Researcher: The target is a co-chaperone DjlA N-terminal domain-containing protein from Erysipelotrichaceae: MDDQEKRAYAEAILYAANRETGVSSSEFDYFEDFCRKQQMSGEEMREISAEITEGSRTLSEILCSIQNPESQRRLLYDLACMCDTDAGISETELQFLNEVSQMLKIDERTSKEIIRIAQALTMLERQRDRLISGEE

The starting binder is a nanobody, numbered sequentially along its chain: QVQLQESGGGLVQAGGSLRLSCAASGSSFTFDSMGWYRQAPGKLRELVAAIFSSGMPVYADSVKGRFTISRDNAKNTVYLQMNSLKAEDTAVYYCNARYYEGDIRYEYWGQGTQVTVSS

Predicted complex (target, then binder):
Amino acid sequence: MDDQEKRAYAEAILYAANRETGVSSSEFDYFEDFCRKQQMSGEEMREISAEITEGSRTLSEILCSIQNPESQRRLLYDLACMCDTDAGISETELQFLNEVSQMLKIDERTSKEIIRIAQALTMLERQRDRLISGEE
Amino acid sequence: QVQLQESGGGLVQAGGSLRLSCAASGSSFTFDSMGWYRQAPGKLRELVAAIFSSGMPVYADSVKGRFTISRDNAKNTVYLQMNSLKAEDTAVYYCNARYYEGDIRYEYWGQGTQVTVSS
Repeated sequence: MDDQEKRAYAEAILYAANRETGVSSSEFDYFEDFCRKQQMSGEEMREISAEITEGSRTLSEILCSIQNPESQRRLLYDLACMCDTDAGISETELQFLNEVSQMLKIDERTSKEIIRIAQALTMLERQRDRLISGEE
Repeated sequence: QVQLQESGGGLVQAGGSLRLSCAASGSSFTFDSMGWYRQAPGKLRELVAAIFSSGMPVYADSVKGRFTISRDNAKNTVYLQMNSLKAEDTAVYYCNARYYEGDIRYEYWGQGTQVTVSS
């Protein structure tokens, strides 16, 4: 990803996390981890958080900066993982993921597969962790 | 030099409320984030809530809808309003503050304040 895409990607992650009741700790961890892996500065992270807090950019404006097809599909996958809790992905969250997919121009069949794979992998990861911890 | 001073902990019945405060001293800058972690005996320390200098809050899933974090940048102080408290909220609550200088992260901790929720 180039620098413009990296920033827009981080903006999309935080936008998604901050939609309703504030950012969860797991969503915050997703955002920080992405930023650190991309070697983004603390100043850039502050600018992104202020931007999302103020609502100065729309989702459409953010996603338009992500034009690499691999980045677009990866973003949908990451957002689906963020939405998937022990209770699954809610109807409201699924509507959001579908909106993102349409803005990224990902075809409906591919979008459904990406979301399904995100749910399956998240579920398996939780099962693995339960087995390793030794709980019933 | 930077010191974080917690207050507001104590004993409260389940379903009750407490308000934690943490004031920072010894800094000439605004922290990029301030927040609260908690640690119960035999458990790992976990994030409860944090708030960016922009006002954006972050909450652990277990406290969403019950706790509200806020900050006063002029006083360099962070607050945690804890409502509908449960026995599982019993822990030592630590104030945390983070400051970024370039790509270097500085992190500061308070000494902790005990919150005990009884049935």

Where does it sit?

Modeller: On a helical face bearing the target's Phe28, Glu32 and Arg46, and on the loop around its Val23. All structures and outcomes here are computed, with no experimental check.

Researcher: Binder Pro57, in CDR2, makes a backbone hydrogen bond with target Val23. Would p.Pro57Ala hurt binding?

Modeller: No, predicted binding improves greatly, making this the baseline. Alanine keeps that bond, and binder Val58 gains target Ser25, though other contacts lapse. A more flexible backbone may help.

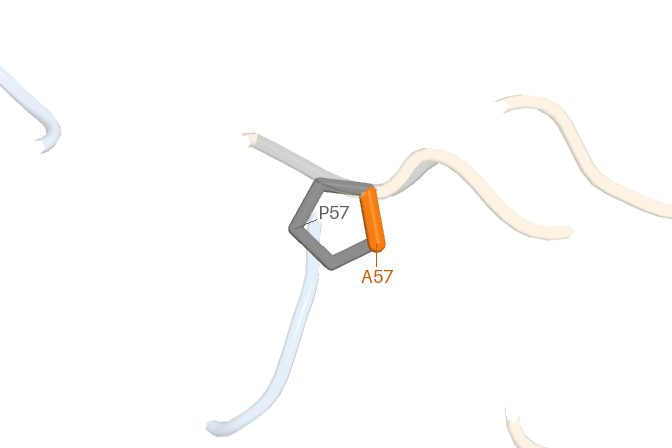
The p.Pro57Ala site, with no target residue near enough to draw; close-ups show old side chains gray, new ones orange and target residues blue. Only one of the repeated predictions is pictured each time, with dashes for its possible hydrogen bonds; only those that persist from model to model count as bonds in the text.

Researcher: In CDR2, Phe52 rests on target Phe28, and Val58 on target Val23, Ser25 and Phe28. What happens with p.Phe52Tyr/p.Val58Thr?

Modeller: Binding likely drops sharply, with no reliable pose. Both mutations bring hydroxyls to a greasy patch, which may be costly.

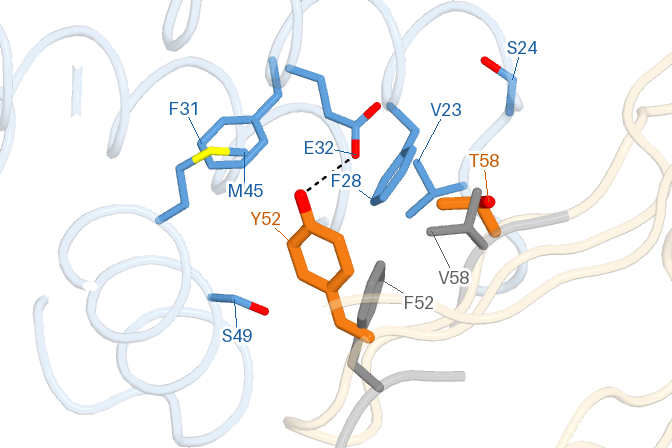
The p.Phe52Tyr/p.Val58Thr sites near target Val23 and Phe28.

Researcher: CDR2's Met56 nestles among target Leu14, Asn18, Val23, Ser49 and Ile52; CDR3's Tyr100 touches target Arg46. How is binding after p.Met56Phe/p.Tyr100Gln?

Modeller: Probably far weaker, and the placement becomes uncertain. A rigid ring may not fit where methionine bends, but either mutation could be responsible.

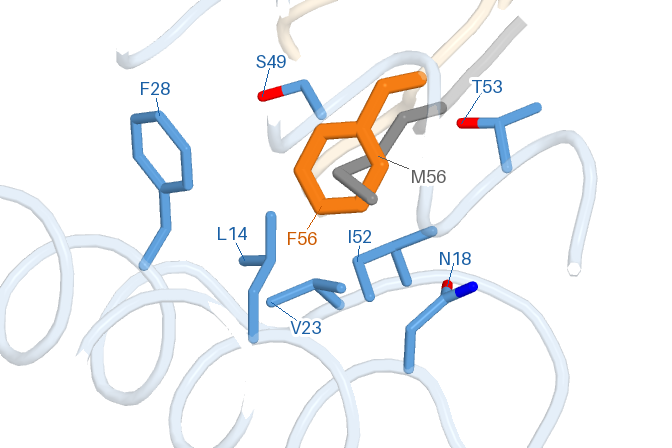
The p.Met56Phe site among target Leu14, Val23 and Ile52.

Researcher: Is p.Phe52Tyr alone, against target Phe28, an improvement or a regression?

Modeller: A predicted regression. The ring still meets Phe28, but binder Met56 loses target Asn18. The hydroxyl may be awkward to accommodate.

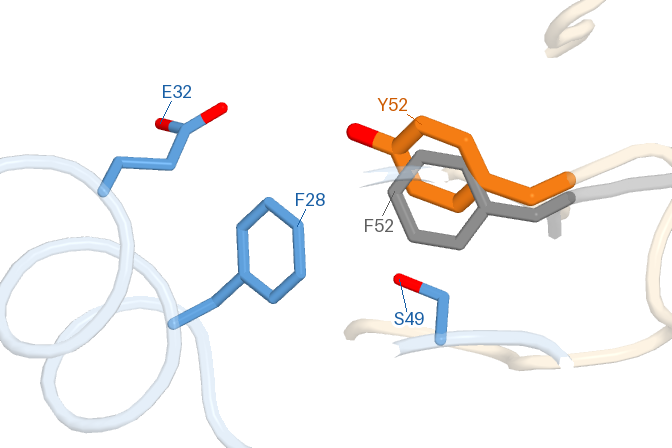
The p.Phe52Tyr site near target Phe28, Glu32 and Ser49.

Researcher: CDR2's Ser54 hydrogen-bonds to target Ser49 and touches Ala50; CDR3's Asp103 grazes target Ser41 and Gly42. Would binding suffer with p.Ser54Asn/p.Asp103Leu?

Modeller: Yes, severely, the predictions say, and no dependable pose emerges. Asparagine may crowd the helix, though leucine's share is unknown.

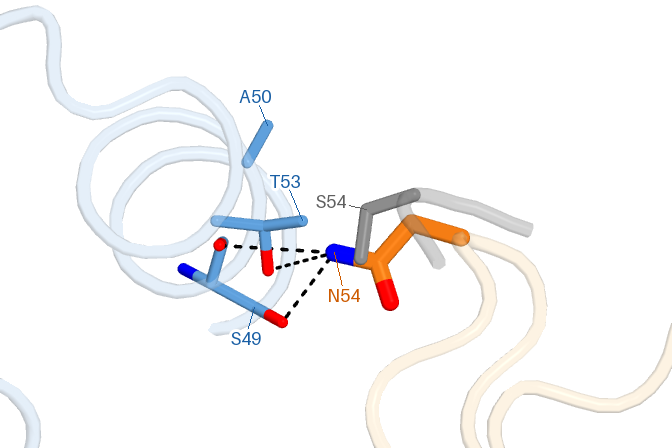
The p.Ser54Asn site beside target Ser49, Ala50 and Thr53.

Researcher: CDR2's Tyr59 touches target Gly22 and pairs its backbone with Val23 and Ser25. What does p.Phe52Tyr/p.Tyr59Lys do, also changing the ring against target Phe28?

Modeller: Binding likely falls steeply, leaving the pose unresolved. Tyr52 alone costs less, suggesting lysine adds to the damage.

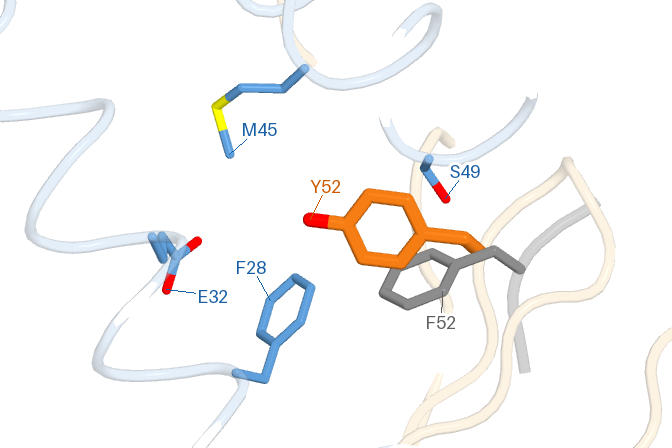
The p.Phe52Tyr site near target Phe28 and Met45.

Researcher: With binder Val58 on target Val23, Ser25 and Phe28, and Tyr100 on target Arg46, how well does p.Val58Phe/p.Tyr100Thr bind?

Modeller: Probably less well. The pose shifts: Phe58 keeps target Val23 and Phe28, Thr100 meets target Gly42, and binder Met56 loses target Val23 and Ser49. The added bulk at 58 may displace CDR2.

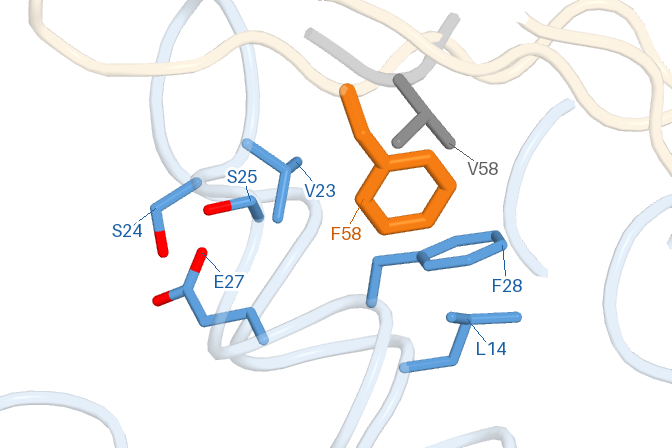
The p.Val58Phe site near target Val23, Ser25 and Phe28.

Researcher: CDR1's Asp32 forms a salt bridge with target Arg46, and binder Ala57 bonds to target Val23's backbone. Is p.Asp32Asn/p.Ala57Pro a gain or a loss?

Modeller: A predicted gain, and the new baseline. In a shifted pose, Asn32 hydrogen-bonds to target Arg46 and Gly42's backbone, while the restored proline only brushes Val23. An amide can donate as well as accept hydrogen bonds, which may explain it, though the mutation is not isolated.

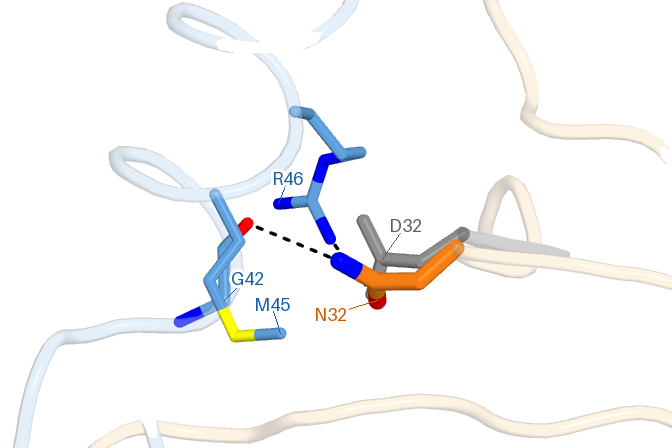
The p.Asp32Asn site near target Gly42 and Arg46, with the old binder laid onto the new pose.

Researcher: CDR2's Ser53 skims target Arg46 and Ser49. Would p.Ser53Glu harm binding?

Modeller: Yes, a large loss is predicted. Glutamate forms a salt bridge with Arg46, but binder Asn32 loses that arginine, and binder Gly102 loses its backbone bond to target Gly42. The new bridge seems to displace better contacts.

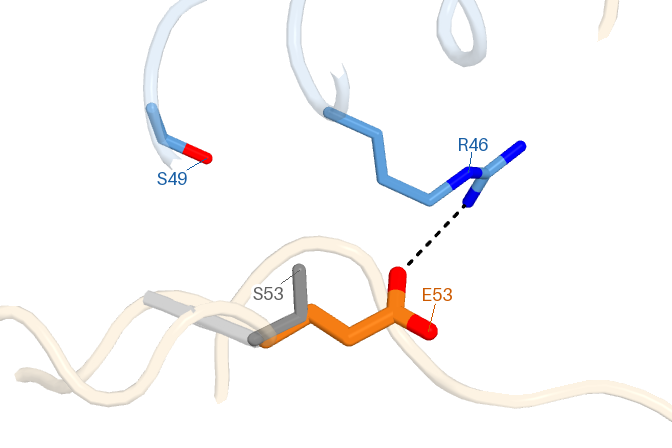
The p.Ser53Glu site beside target Arg46 and Ser49.

Researcher: In CDR3, Asp103 touches target Gln39, and Arg105 lies against the like-charged target Arg36. What happens with p.Asp103Ser/p.Arg105Lys?

Modeller: Binding likely rises, and both mutations join the baseline. Ser103 keeps Gln39, and binder Ser54 gains a bond to target Ser49's backbone. Lys105 stays near Arg36 without pressing on it, perhaps easing repulsion, but either mutation could matter.

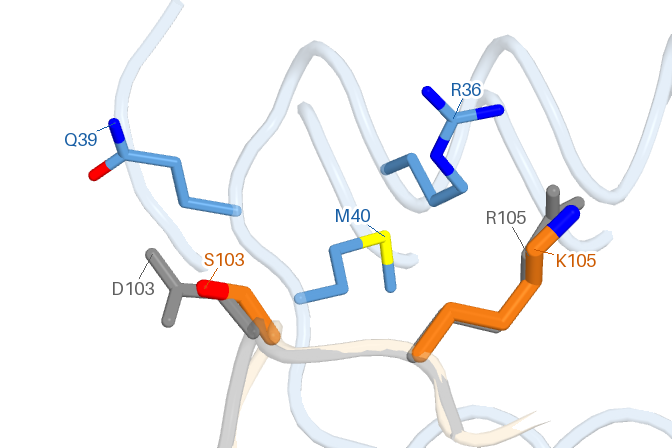
The p.Asp103Ser/p.Arg105Lys sites near target Arg36, Gln39 and Met40.

Researcher: CDR3's Glu107 has no lasting target contact. How is binding after p.Glu107Asp?

Modeller: Probably better, so it is carried forward. Aspartate makes no lasting contact either, leaving the cause unclear. Elsewhere, binder Thr30 reaches target Arg46, framework Leu47 meets target Phe28, and Pro57 regains its bond with target Val23.

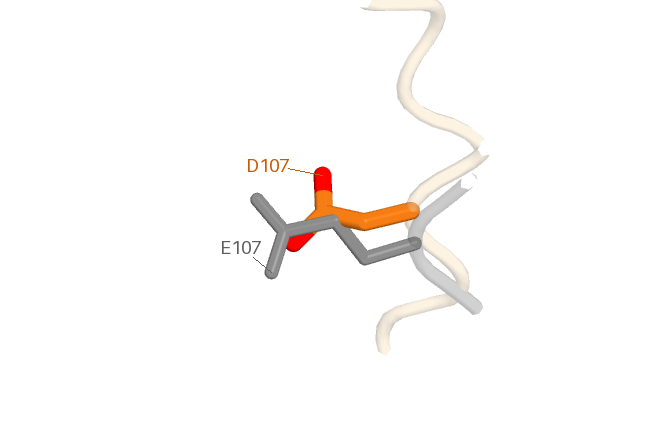
The p.Glu107Asp site, with no target residue near enough to draw.

Researcher: Binder Ser53 skims target Arg46 and Ser49, and Tyr59 pairs with the backbone of target Val23 and Ser25. Is p.Ser53Ala/p.Tyr59Pro an improvement or a regression?

Modeller: A predicted regression. Ala53 only grazes Arg46, and Pro59 loses both backbone bonds. Proline lacks an amide hydrogen, making it the likelier cause.

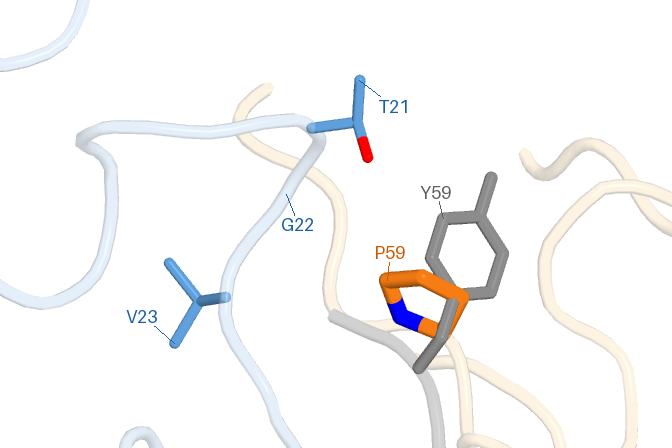
The p.Tyr59Pro site beside target Thr21, Gly22 and Val23.

Researcher: Binder Asn32 bridges target Gly42 and Arg46. Would binding suffer with p.Asn32Ser?

Modeller: Yes, it is expected to suffer greatly. Serine holds neither partner, and binder Thr30 also loses Arg46. It is probably too short to reach.

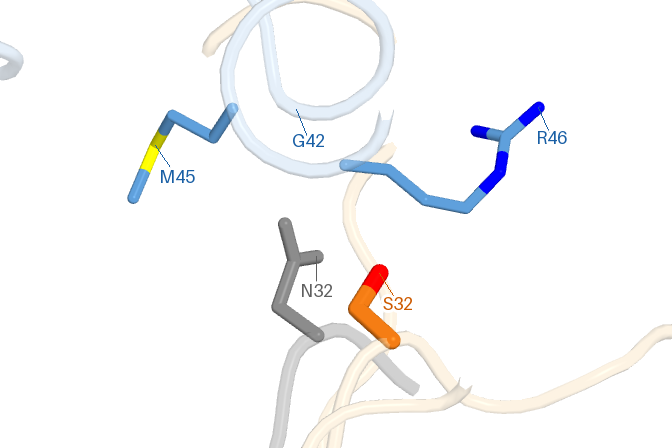
The p.Asn32Ser site near target Gly42, Met45 and Arg46.

Researcher: Binder Ser54 hydrogen-bonds to target Ser49 and Thr53, and CDR3's Arg98 forms a salt bridge with target Glu32. What happens with p.Ser54Lys/p.Arg98Val?

Modeller: Binding likely plummets, and no trustworthy pose remains. Lysine may be too large for that snug spot, and valine cannot pair with Glu32; their effects are inseparable here.

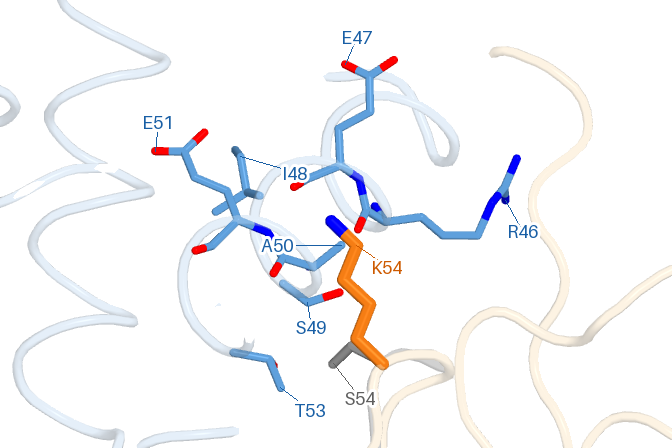
The p.Ser54Lys site near target Ser49, Ala50 and Thr53, with the variant laid onto the earlier design's pose.

Researcher: Binder Val58 touches target Val23 and Phe28; Tyr100 hydrogen-bonds to target Glu32 and lies against Arg36 and Met45. How well does p.Val58Ile/p.Tyr100Met bind?

Modeller: Probably far less well. Ile58 adds target Ser24. Met100 keeps Arg36 and Met45 and gains a backbone bond to target Gly42, but loses Glu32. The missing hydroxyl could matter, as could extra bulk at 58.

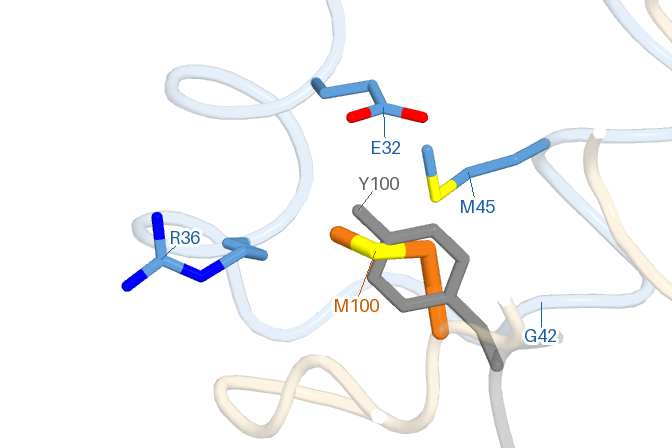
The p.Tyr100Met site among target Glu32, Arg36, Gly42 and Met45.

Researcher: Which design comes out best?

Modeller: The one carrying p.Asp32Asn/p.Asp103Ser/p.Arg105Lys/p.Glu107Asp, predicted to bind far better than the start, with a confidently modelled interface: QVQLQESGGGLVQAGGSLRLSCAASGSSFTFNSMGWYRQAPGKLRELVAAIFSSGMPVYADSVKGRFTISRDNAKNTVYLQMNSLKAEDTAVYYCNARYYEGSIKYDYWGQGTQVTVSS

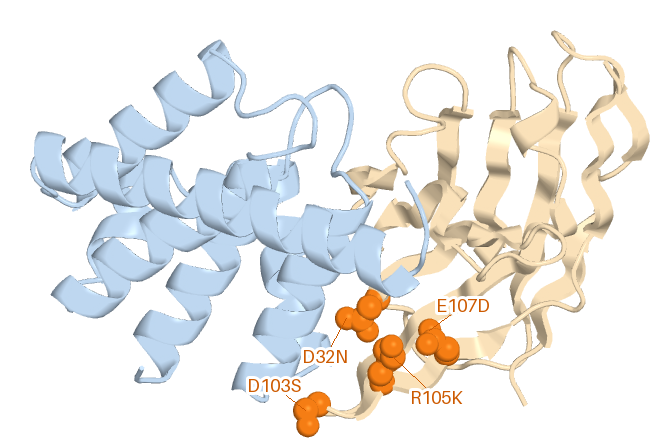
The final complex, target pale blue and binder pale orange, with side chains differing from the start as orange spheres.

Researcher: So what does this target want?

Modeller: The predictions favor a hydrophobic CDR2 core: Phe52 and a compact Val58 against target Phe28, and a flexible Met56 among target Leu14, Val23 and Ile52. Binder Tyr59 supplies backbone bonds to the target loop, and a small Ser54 bonds to target Ser49 and Thr53.

Around that core, they favor binder Asn32 bridging target Gly42 and Arg46, with Arg98 and Tyr100 holding target Glu32. Binder Ser103, Lys105 and Asp107 are favored for less evident reasons.

They argue against tyrosine at binder position 52, glutamate at 53 and serine at 32. Larger residues at 54, proline at 59 and replacements at 56, 58, 98 or 100 also look risky, though that evidence comes only from paired mutations.